# Fitting an antibody Fv to a RidA family protein

An arginine near the C-terminus marks this site on a RidA family protein from Actinomycetes. It projects from a loop, beside helices that mix exposed leucines with acidic side chains. Every structure and binding outcome here is computed, not measured.

Target: MAGTTSTVDGVVTHVGDAYGQTLTAFGIALDALERCGSGPSDVVQARMYVTDMALQEEVGRAHRGLFGEVRPVATMVAVAGLAHPDHLVEVELTAYRDPA

Starting Fv: VH: DVQLQESGPSLVKPSQTLSLTCSVTGDSISIGAWSWIRKFPGNRLEYMGFVYYDGDTYYNPSLKSRISITRDTSKNQYYLDLNSVTTEDTATYYCANQPGSYWGQGTLVTVSA VL: DIVLTQSPATLSVTPGNSVSLSCRASQSVGLLLHWYQQKSHESPRLLIKYAELLQSGIPSRFSGSGSGTDFTLSINSVETEDFGMYFCQQFSSKPYTFGGGTKLEIK

Computed backbone of the complex, before any changes:
């Protein structure tokens, strides 16, 4: 049995706040996973798309707060831009719950 | 508009099995995870366990072999059985979805001789 | 089991004033902590997920902060409908556990 993540556009009210945008984006993605019966402990992969690698520390702080115990495979990639100029980060999650 | 409703007896004798039903409308129990939580006199809350969309369960070790959570997807209901109850199992019992956005109104179950 | 210790047990406040409620975990839970409100004769209501994320329909006077072991629920300008019990709940480690609660009451 496996859960499937959906791509979540980091639509955020936290302009200029990479930590707040990251937490909000992951919260939206986790809400979708929870509706499918998965939780943070079922996350096996996290991808973070940032507009500037200088944002690494704040984005990483949110990631560690949510996934520090489960430690999914994590990738952070700098991109030329995101759909909205105020978006600093976009995230994707993949979850899998091992059958009992 | 998701609604959960607990039903079952309000009085159970010691050593018997407490059996409750949660009826869910507005969402399918074949999606997500569905929990039982109880609140003791004195406002202490205990997460008893839950059943996943595929029927797998998790039980709080404090309840160990006494607890069983099952479901009937054709009725969109899930169930709590708690065996060998004592007066210490007197509590208000809630059903809830994960992560806890929707709760039933709760049902008080008294365990008394 | 992770023990969540809430303080104070009871907090008396005059409406219009602001308050902060504390939840301390016996070991780190990261950000995996929820806050619930429960008024008399009602079911718990989810206020905040992941320590900081305010839930839809919850007034903006509620906010959460903290990570690891120390968490705070803040209510700016308390209103009369805010009186009741407040519980924190962790979902970092099974079994999931609740704090003992803080009763917010009118002074």
């Amino acid at each position: 049995m496996a859960g499937t993540t959906s791509t979540v556009d980091g639509v955020v009210t936290h302009v200029g706040d990479a930590y707040g945008q990251t937490l909000t984006a992951f919260g939206i993605a986790l809400d979708a996973l929870e509706r499918c019966g998965s939780g943070p402990s079922d996350v096996v992969q996290a991808r973070m798309y940032v507009t500037d690698m200088a944002l690494q520390e704040e984005v990483g702080r949110a990631h560690r707060g949510l996934f520090g115990e489960v430690r999914p495979v994590a990738t952070m990639v700098a991109v030329a831009g995101l759909a909205h100029p105020d978006h600093l980060v976009e995230v994707e999650l993949t979850a899998y719950r091992d059958p009992a | 508009d998701v609604q959960l409703q607990e039903s079952g007896p309000s009085l159970v004798k010691p050593s018997q099995t407490l059996s409750l039903t949660c009826s869910v409308t507005g969402d399918s129990i074949s999606i997500g995870a569905w929990s039982w939580i109880r609140k003791f006199p004195g406002n202490r809350l205990e997460y008893m366990g839950f059943v996943y969309y595929d029927g797998d369960t998790y039980y709080n070790p404090s309840l160990k072999s006494r607890i069983s959570i099952t479901r009937d997807t054709s009725k969109n209901q899930y169930y709590l059985d708690l065996n060998s109850v004592t007066t210490e199992d007197t509590a208000t019992y809630y059903c809830a979805n994960q992560p806890g956005s929707y709760w039933g109104q709760g049902t008080l179950v008294t365990v008394s001789a | 089991d992770i023990v969540l210790t809430q303080s104070p047990a009871t907090l008396s406040v005059t409406p219009g004033n602001s308050v902060s409620l504390s939840c301390r975990a016996s070991q780190s839970v990261g950000l995996l902590l929820h806050w619930y409100q429960q008024k008399s004769h009602e079911s718990p209501r989810l206020l905040i997920k992941y320590a900081e994320l305010l839930q839809s329909g919850i007034p903006s006077r509620f906010s959460g902060s903290g990570s690891g072991t120390d968490f705070t629920l803040s209510i700016n300008s308390v209103e009369t409908e805010d009186f009741g019990m407040y519980f924190c709940q962790q979902f970092s480690s099974k079994p999931y556990t609740f704090g003992g609660g803080t009763k917010l009451e009118i002074k």

Numbering runs sequentially along each chain, without an antibody scheme. Binder residues are labelled heavy or light, and unlabelled residues are the target's.

Initially, the arginine, R97, forms salt bridges with heavy D54 and heavy D56. The light chain covers L23, L30 and L66, while light K49 pairs with D31 and E34.

## Trial 1: heavy G32K/Y52T, light L31F/E52D

With heavy G32K/Y52T and light L31F/E52D, the Fv is predicted to bind far more loosely than the starting design. Originally, heavy G32 hydrogen-bonds to the R35 backbone, heavy Y52 rests on R97, light L31 covers G65 and L66, and light E52 hydrogen-bonds to Y19. The variant cannot be placed reliably, so its contacts offer no explanation.

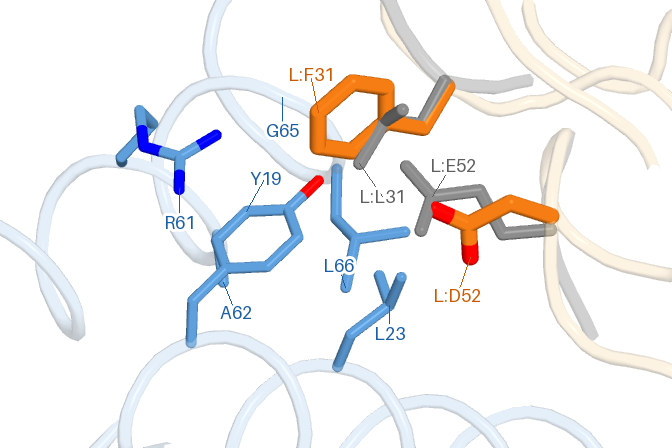
Light L31F/E52D near Y19, L23, G65 and L66, with old side chains gray, new ones orange and target residues blue. Throughout, dashed lines are the polar contacts of just the one model drawn; the text goes by what most predictions agree on, which may be fewer bonds.

## Trial 2: heavy D54Q, light L31F/Y50N/F91L

Heavy D54Q with light L31F/Y50N/F91L is likely very detrimental to binding, relative to the start. The replacements remove a charge facing R97, the ring covering L30 and L66, and the ring against P40. Any could matter, but no dependable model of the complex emerges.

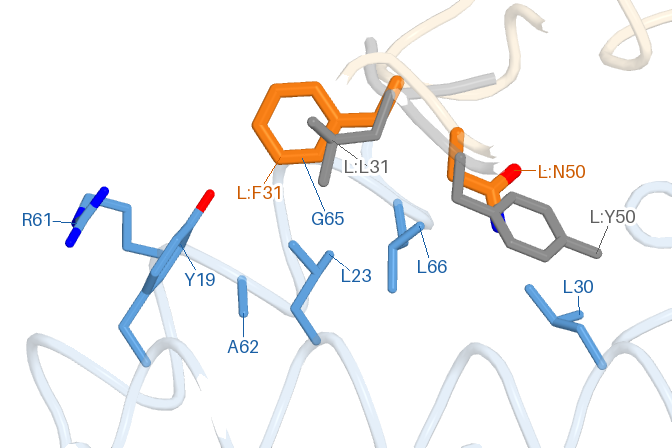
Light L31F/Y50N near L30, G65 and L66.

## Trial 3: light L32W

Light L32W seems to hurt predicted binding severely. The leucine, in CDR-L1, nestles against P40 and L66. The variant's position is uncertain, but a plausible inference is that an indole is too large for this space.

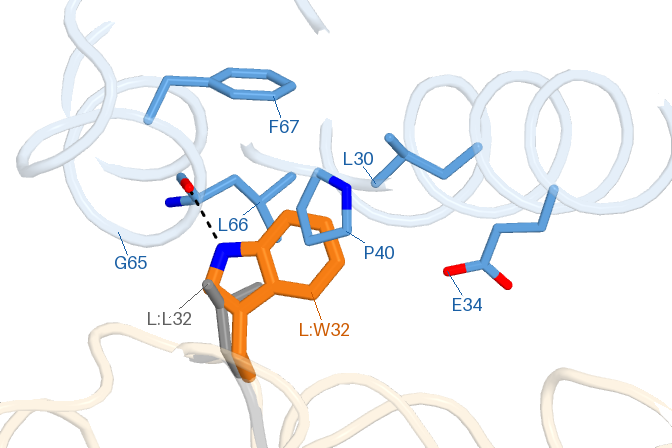
Light L32W beside P40 and L66.

## Trial 4: heavy G32L

If heavy G32L is applied, binding is expected to go down. This CDR-H1 glycine makes a backbone-to-backbone hydrogen bond with R35. A side chain may obstruct so close an approach, although there is no trustworthy structure to confirm it.

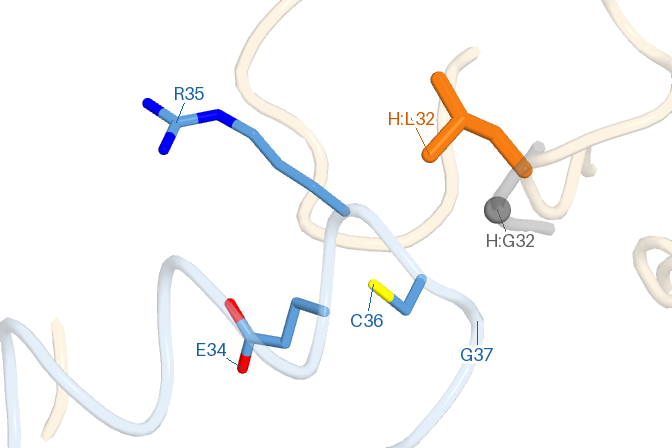
Heavy G32L, laid onto the earlier design's pose, near R35, C36 and G37.

## Trial 5: light L53I

The light L53I variant's computed binding is worse than that of the start. Both side chains lie against L23 from CDR-L2, so the contacts do not explain the loss. Isoleucine branches nearer the backbone and may fit less comfortably.

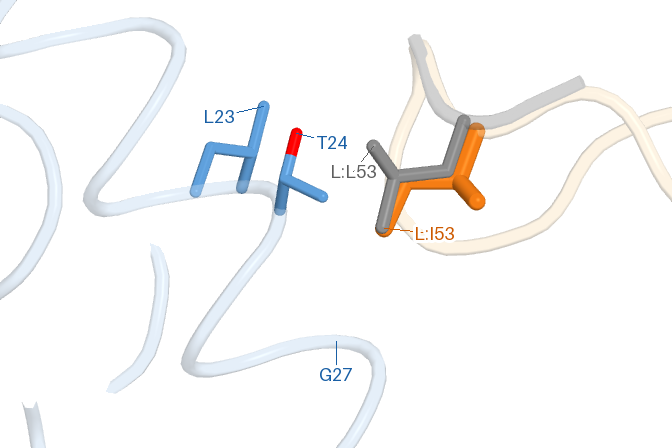
Light L53I beside L23, T24 and G27.

## Trial 6: light L31Y

The light L31Y variant is modelled as a far worse binder than the start. The leucine covers G65 and L66 while its backbone hydrogen-bonds to that of G65, whereas tyrosine yields no reliable arrangement. Both combinations containing light L31F also fare badly, consistent with too little room for a ring.

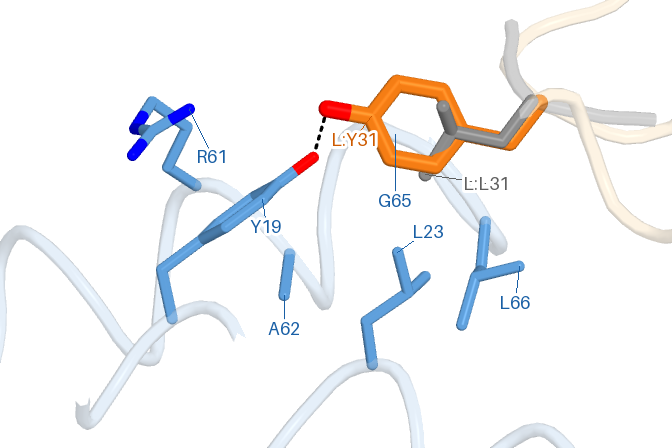
Light L31Y near A62, G65 and L66.

## Trial 7: heavy Y52N/D56S, light E52I/F91I

Carrying heavy Y52N/D56S and light E52I/F91I, the Fv is predicted to bind more loosely. Heavy position 52 leaves R97 for a hydrogen bond to the G37 backbone, and heavy S56 offers R97 a hydrogen bond instead of a salt bridge. Light I52 keeps L23 but loses Y19, and light I91 loses P40. The gains, including light L31 reaching L23, apparently do not compensate.

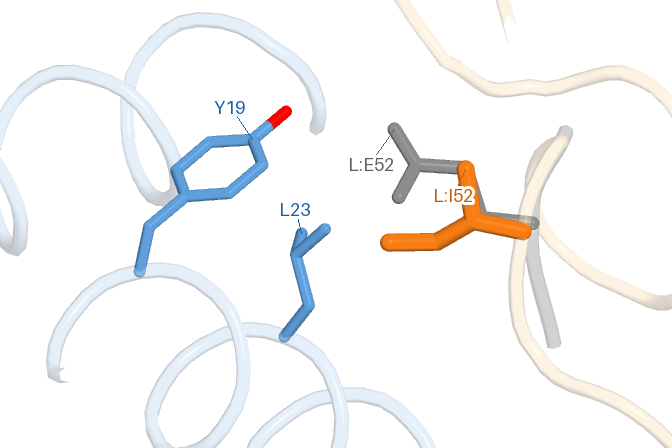
Light E52I beside Y19 and L23.

## Trial 8: heavy A33V/Y52F/D54E, light G30P

Heavy A33V/Y52F/D54E with light G30P is expected to be strongly detrimental to binding. Heavy Y52 and heavy D54 engage R97, while heavy A33 and light G30 only graze G37 and G65, respectively. Added bulk or a rigid proline could distort the loops, but without a credible placement the cause stays open.

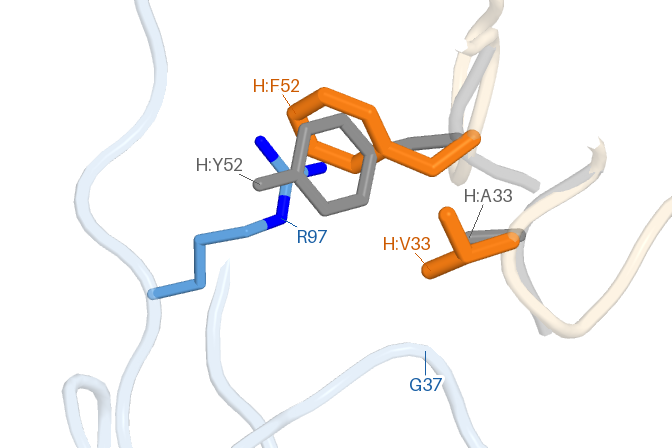
Heavy A33V/Y52F, laid onto the earlier design's pose, near G37 and R97.

## Trial 9: heavy P99F

Heavy P99F seems to help predicted binding greatly. The CDR-H3 proline rests on E34, and phenylalanine keeps that contact while extending to G39. Glycine leaves its backbone exposed, which probably suits a flat ring. Although heavy Y53 loses its packing against C36 and G37, this variant becomes the best design so far.

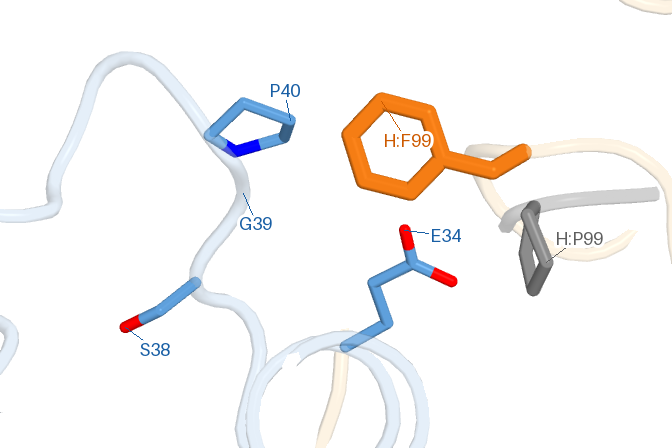
Heavy P99F beside E34, S38, G39 and P40.

## Trial 10: heavy Y52H/T57A/G100L, light E52Q

If heavy Y52H/T57A/G100L and light E52Q are added, binding is expected to go up. Heavy H52 retains R97 and adds G37, while heavy D56 gains contact with target P99. Light Q52 preserves the Y19 hydrogen bond and L23 packing without a charge. Heavy A57 merely brushes A100, and heavy L100 makes no lasting contact. No replacement can be credited separately, and all are carried forward.

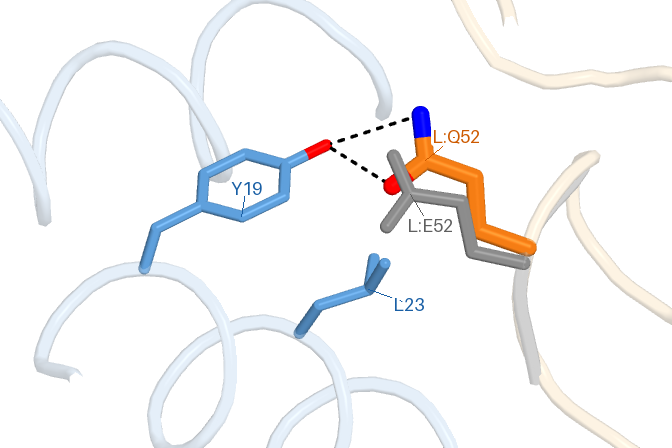
Light E52Q beside Y19 and L23.

## Trial 11: heavy G32R/D56H/Q98Y/F99L

Against the best design so far, the computed binding of heavy G32R/D56H/Q98Y/F99L is far worse. Heavy H56 gives up the R97 salt bridge and the hold on A100, and heavy L99 no longer covers S38 and G39. Heavy R32 pairs with E34 but approaches the like charge of R35. These costs presumably outweigh that pairing and a new backbone hydrogen bond from heavy Y98 to E34.

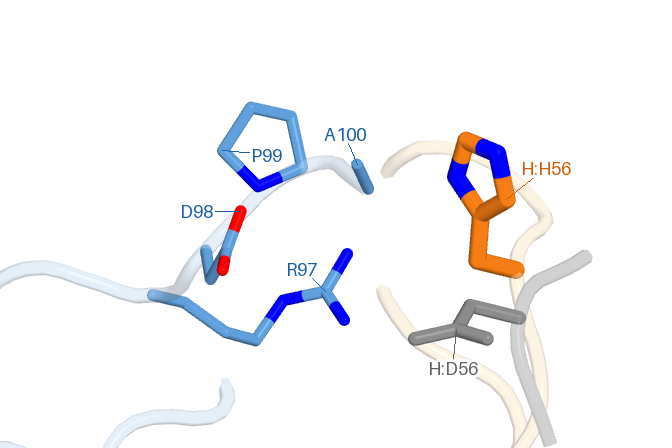
Heavy D56H near target R97, P99 and A100.

## Trial 12: light G30N/K49M/Y50W/S92K

The light G30N/K49M/Y50W/S92K variant is modelled as a worse binder than the best design so far. Light M49 cannot keep the D31 salt bridge, and light W50 preserves the packing but drops the E34 hydrogen bond. Light K92 settles against E69, which light N30 only skims. Losing partners for the helix's acidic residues is a reasonable, though unisolated, cause.

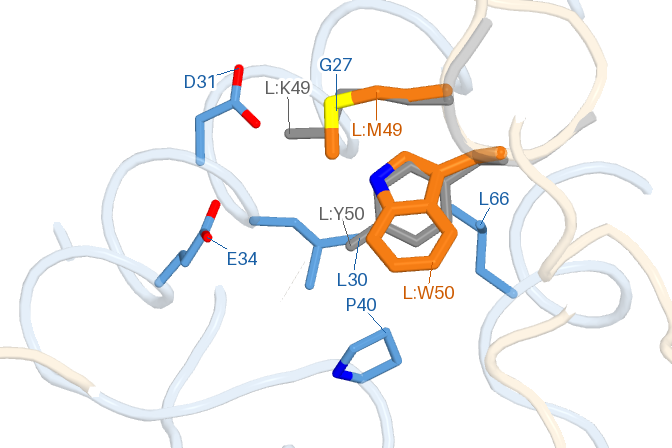
Light K49M/Y50W near L30, D31, E34 and L66.

## Trial 13: heavy G32F/A33Q, light L32V/L53F

With heavy G32F/A33Q and light L32V/L53F, the Fv is predicted to bind far more loosely. The heavy replacements enlarge small residues near G37, while the light ones alter side chains lying on P40, L66 and L23. Crowding at heavy position 32 would agree with trial 4, but the complex is too uncertain to tell.

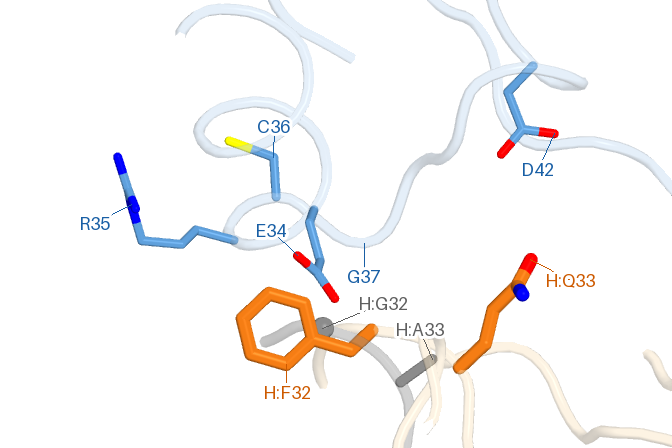
Heavy G32F/A33Q near R35, C36 and G37.

## Trial 14: heavy H52S/D56E, light L53I/S92Y

Heavy H52S/D56E with light L53I/S92Y is likely detrimental to binding, by prediction. Heavy S52 loses G37 and R97. Heavy E56 remains acidic yet loses the R97 salt bridge, suggesting that geometry matters alongside charge. Light I53 still meets L23. New hydrogen bonds, from light Y92 to E69 and heavy S101 to E34, appear insufficient.

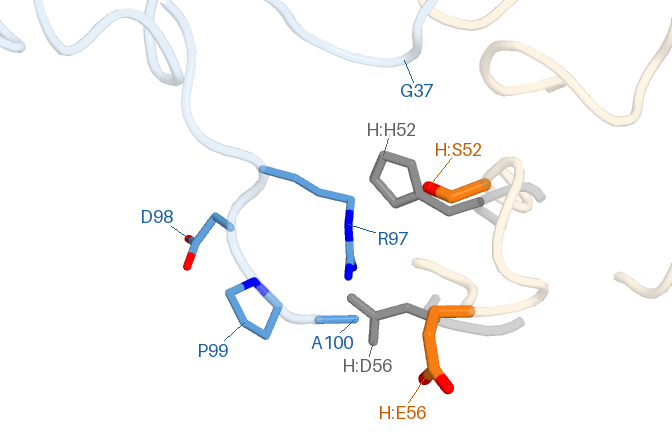
Heavy H52S/D56E near G37, R97 and A100.

## Trial 15: heavy H52S

Heavy H52S alone seems to hurt predicted binding. Histidine lies against G37 and R97, whereas serine scarcely reaches R97. Heavy D56 also loses its contacts with target P99 and A100, so a ring at heavy position 52 may help position the rest of CDR-H2.

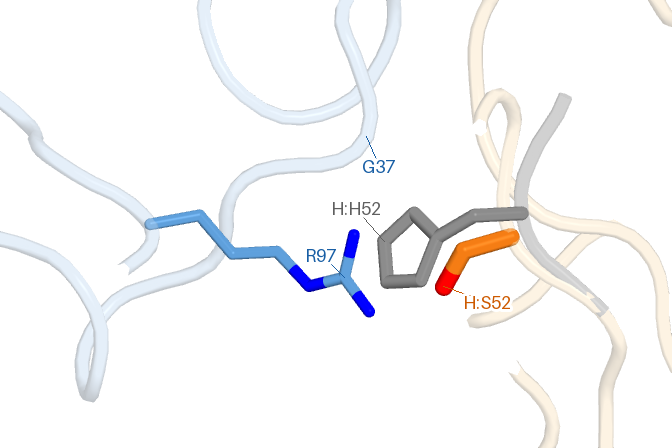
Heavy H52S beside G37 and R97.

## Trial 16: heavy F99L

If heavy F99L is applied alone, binding is expected to go down. Leucine keeps E34 but loses S38 and G39. Elsewhere, light Y50 leaves P40 and heavy H52 gains a hydrogen bond to the G37 backbone. Both leucine and the original proline fall short of G39, which suggests that the ring's reach matters.

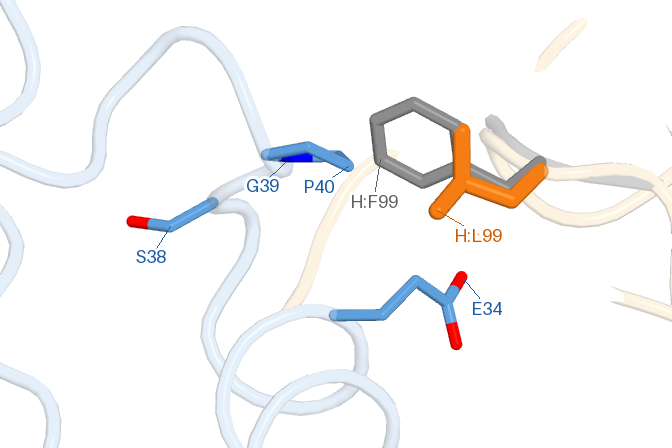
Heavy F99L beside E34, S38 and G39.

## Trial 17: heavy Q98R, light L53W

Compared with the best design so far, heavy Q98R with light L53W has better computed binding. Where leucine meets only L23, light W53 spreads across L23, T24, G27, I28 and D31, probably using the space that glycine leaves on the helix. Heavy R98 hydrogen-bonds to the backbone of G37, a residue the glutamine hardly touches. Some packing on G37, P40 and target P99 is lost elsewhere, while heavy F50 gains A100, heavy S101 gains E34 and light Y50 gains G27. Both replacements are kept, their separate contributions unknown.

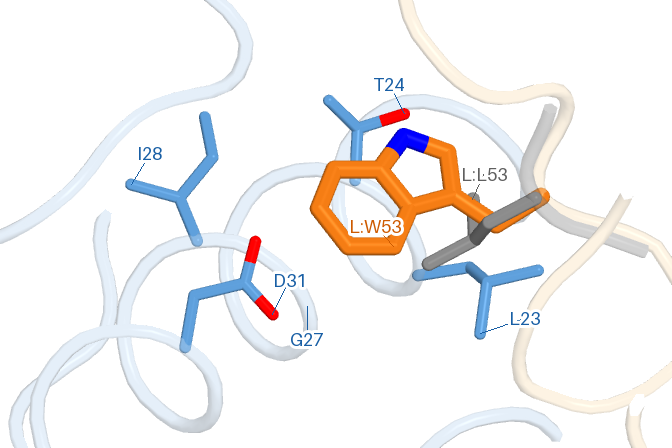
Light L53W beside L23, T24, G27, I28 and D31.

## The resulting design

The overall best design carries heavy Y52H/T57A/Q98R/P99F/G100L and light E52Q/L53W. It is predicted to bind far better than the start, with a confidently modelled interface.

Final Fv: VH: DVQLQESGPSLVKPSQTLSLTCSVTGDSISIGAWSWIRKFPGNRLEYMGFVHYDGDAYYNPSLKSRISITRDTSKNQYYLDLNSVTTEDTATYYCANRFLSYWGQGTLVTVSA VL: DIVLTQSPATLSVTPGNSVSLSCRASQSVGLLLHWYQQKSHESPRLLIKYAQWLQSGIPSRFSGSGSGTDFTLSINSVETEDFGMYFCQQFSSKPYTFGGGTKLEIK

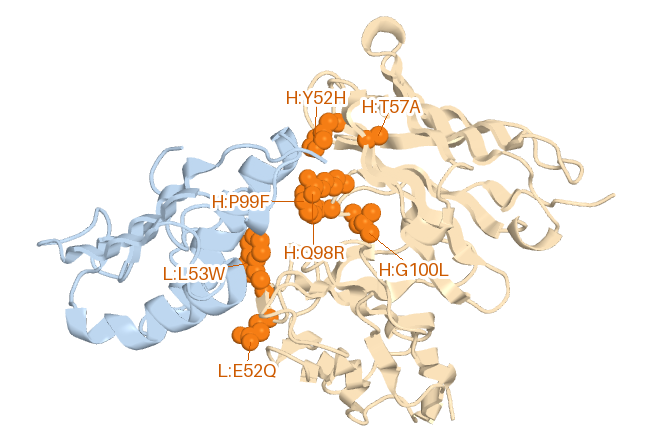
The final complex, with the target pale blue, the binder pale orange and side chains that differ from the start as orange spheres.

## What this target wants from a binder

The predictions favor aromatic rings over the target's glycines. Heavy F99 on E34, S38 and G39 is the clearest case, supported by single replacements. Light W53 across G27 fits the pattern, although it is tested only in a pair.

Around R97, they favor a ring at heavy position 52 and aspartates at heavy 54 and 56. Along the helices, the preferred design offers light K49 to D31 and E34, light Y50 to L30 and L66, and a hydrogen-bonding side chain at light 52 to Y19. Apart from heavy 52, the evidence for these positions comes only from combined replacements.

Close-fitting positions appear best left alone: glycine at heavy 32 and leucines at light 31 and 32. The predictions argue against enlarging any of these, against isoleucine at light 53, and against trading the rings at heavy 52 and 99 for smaller side chains.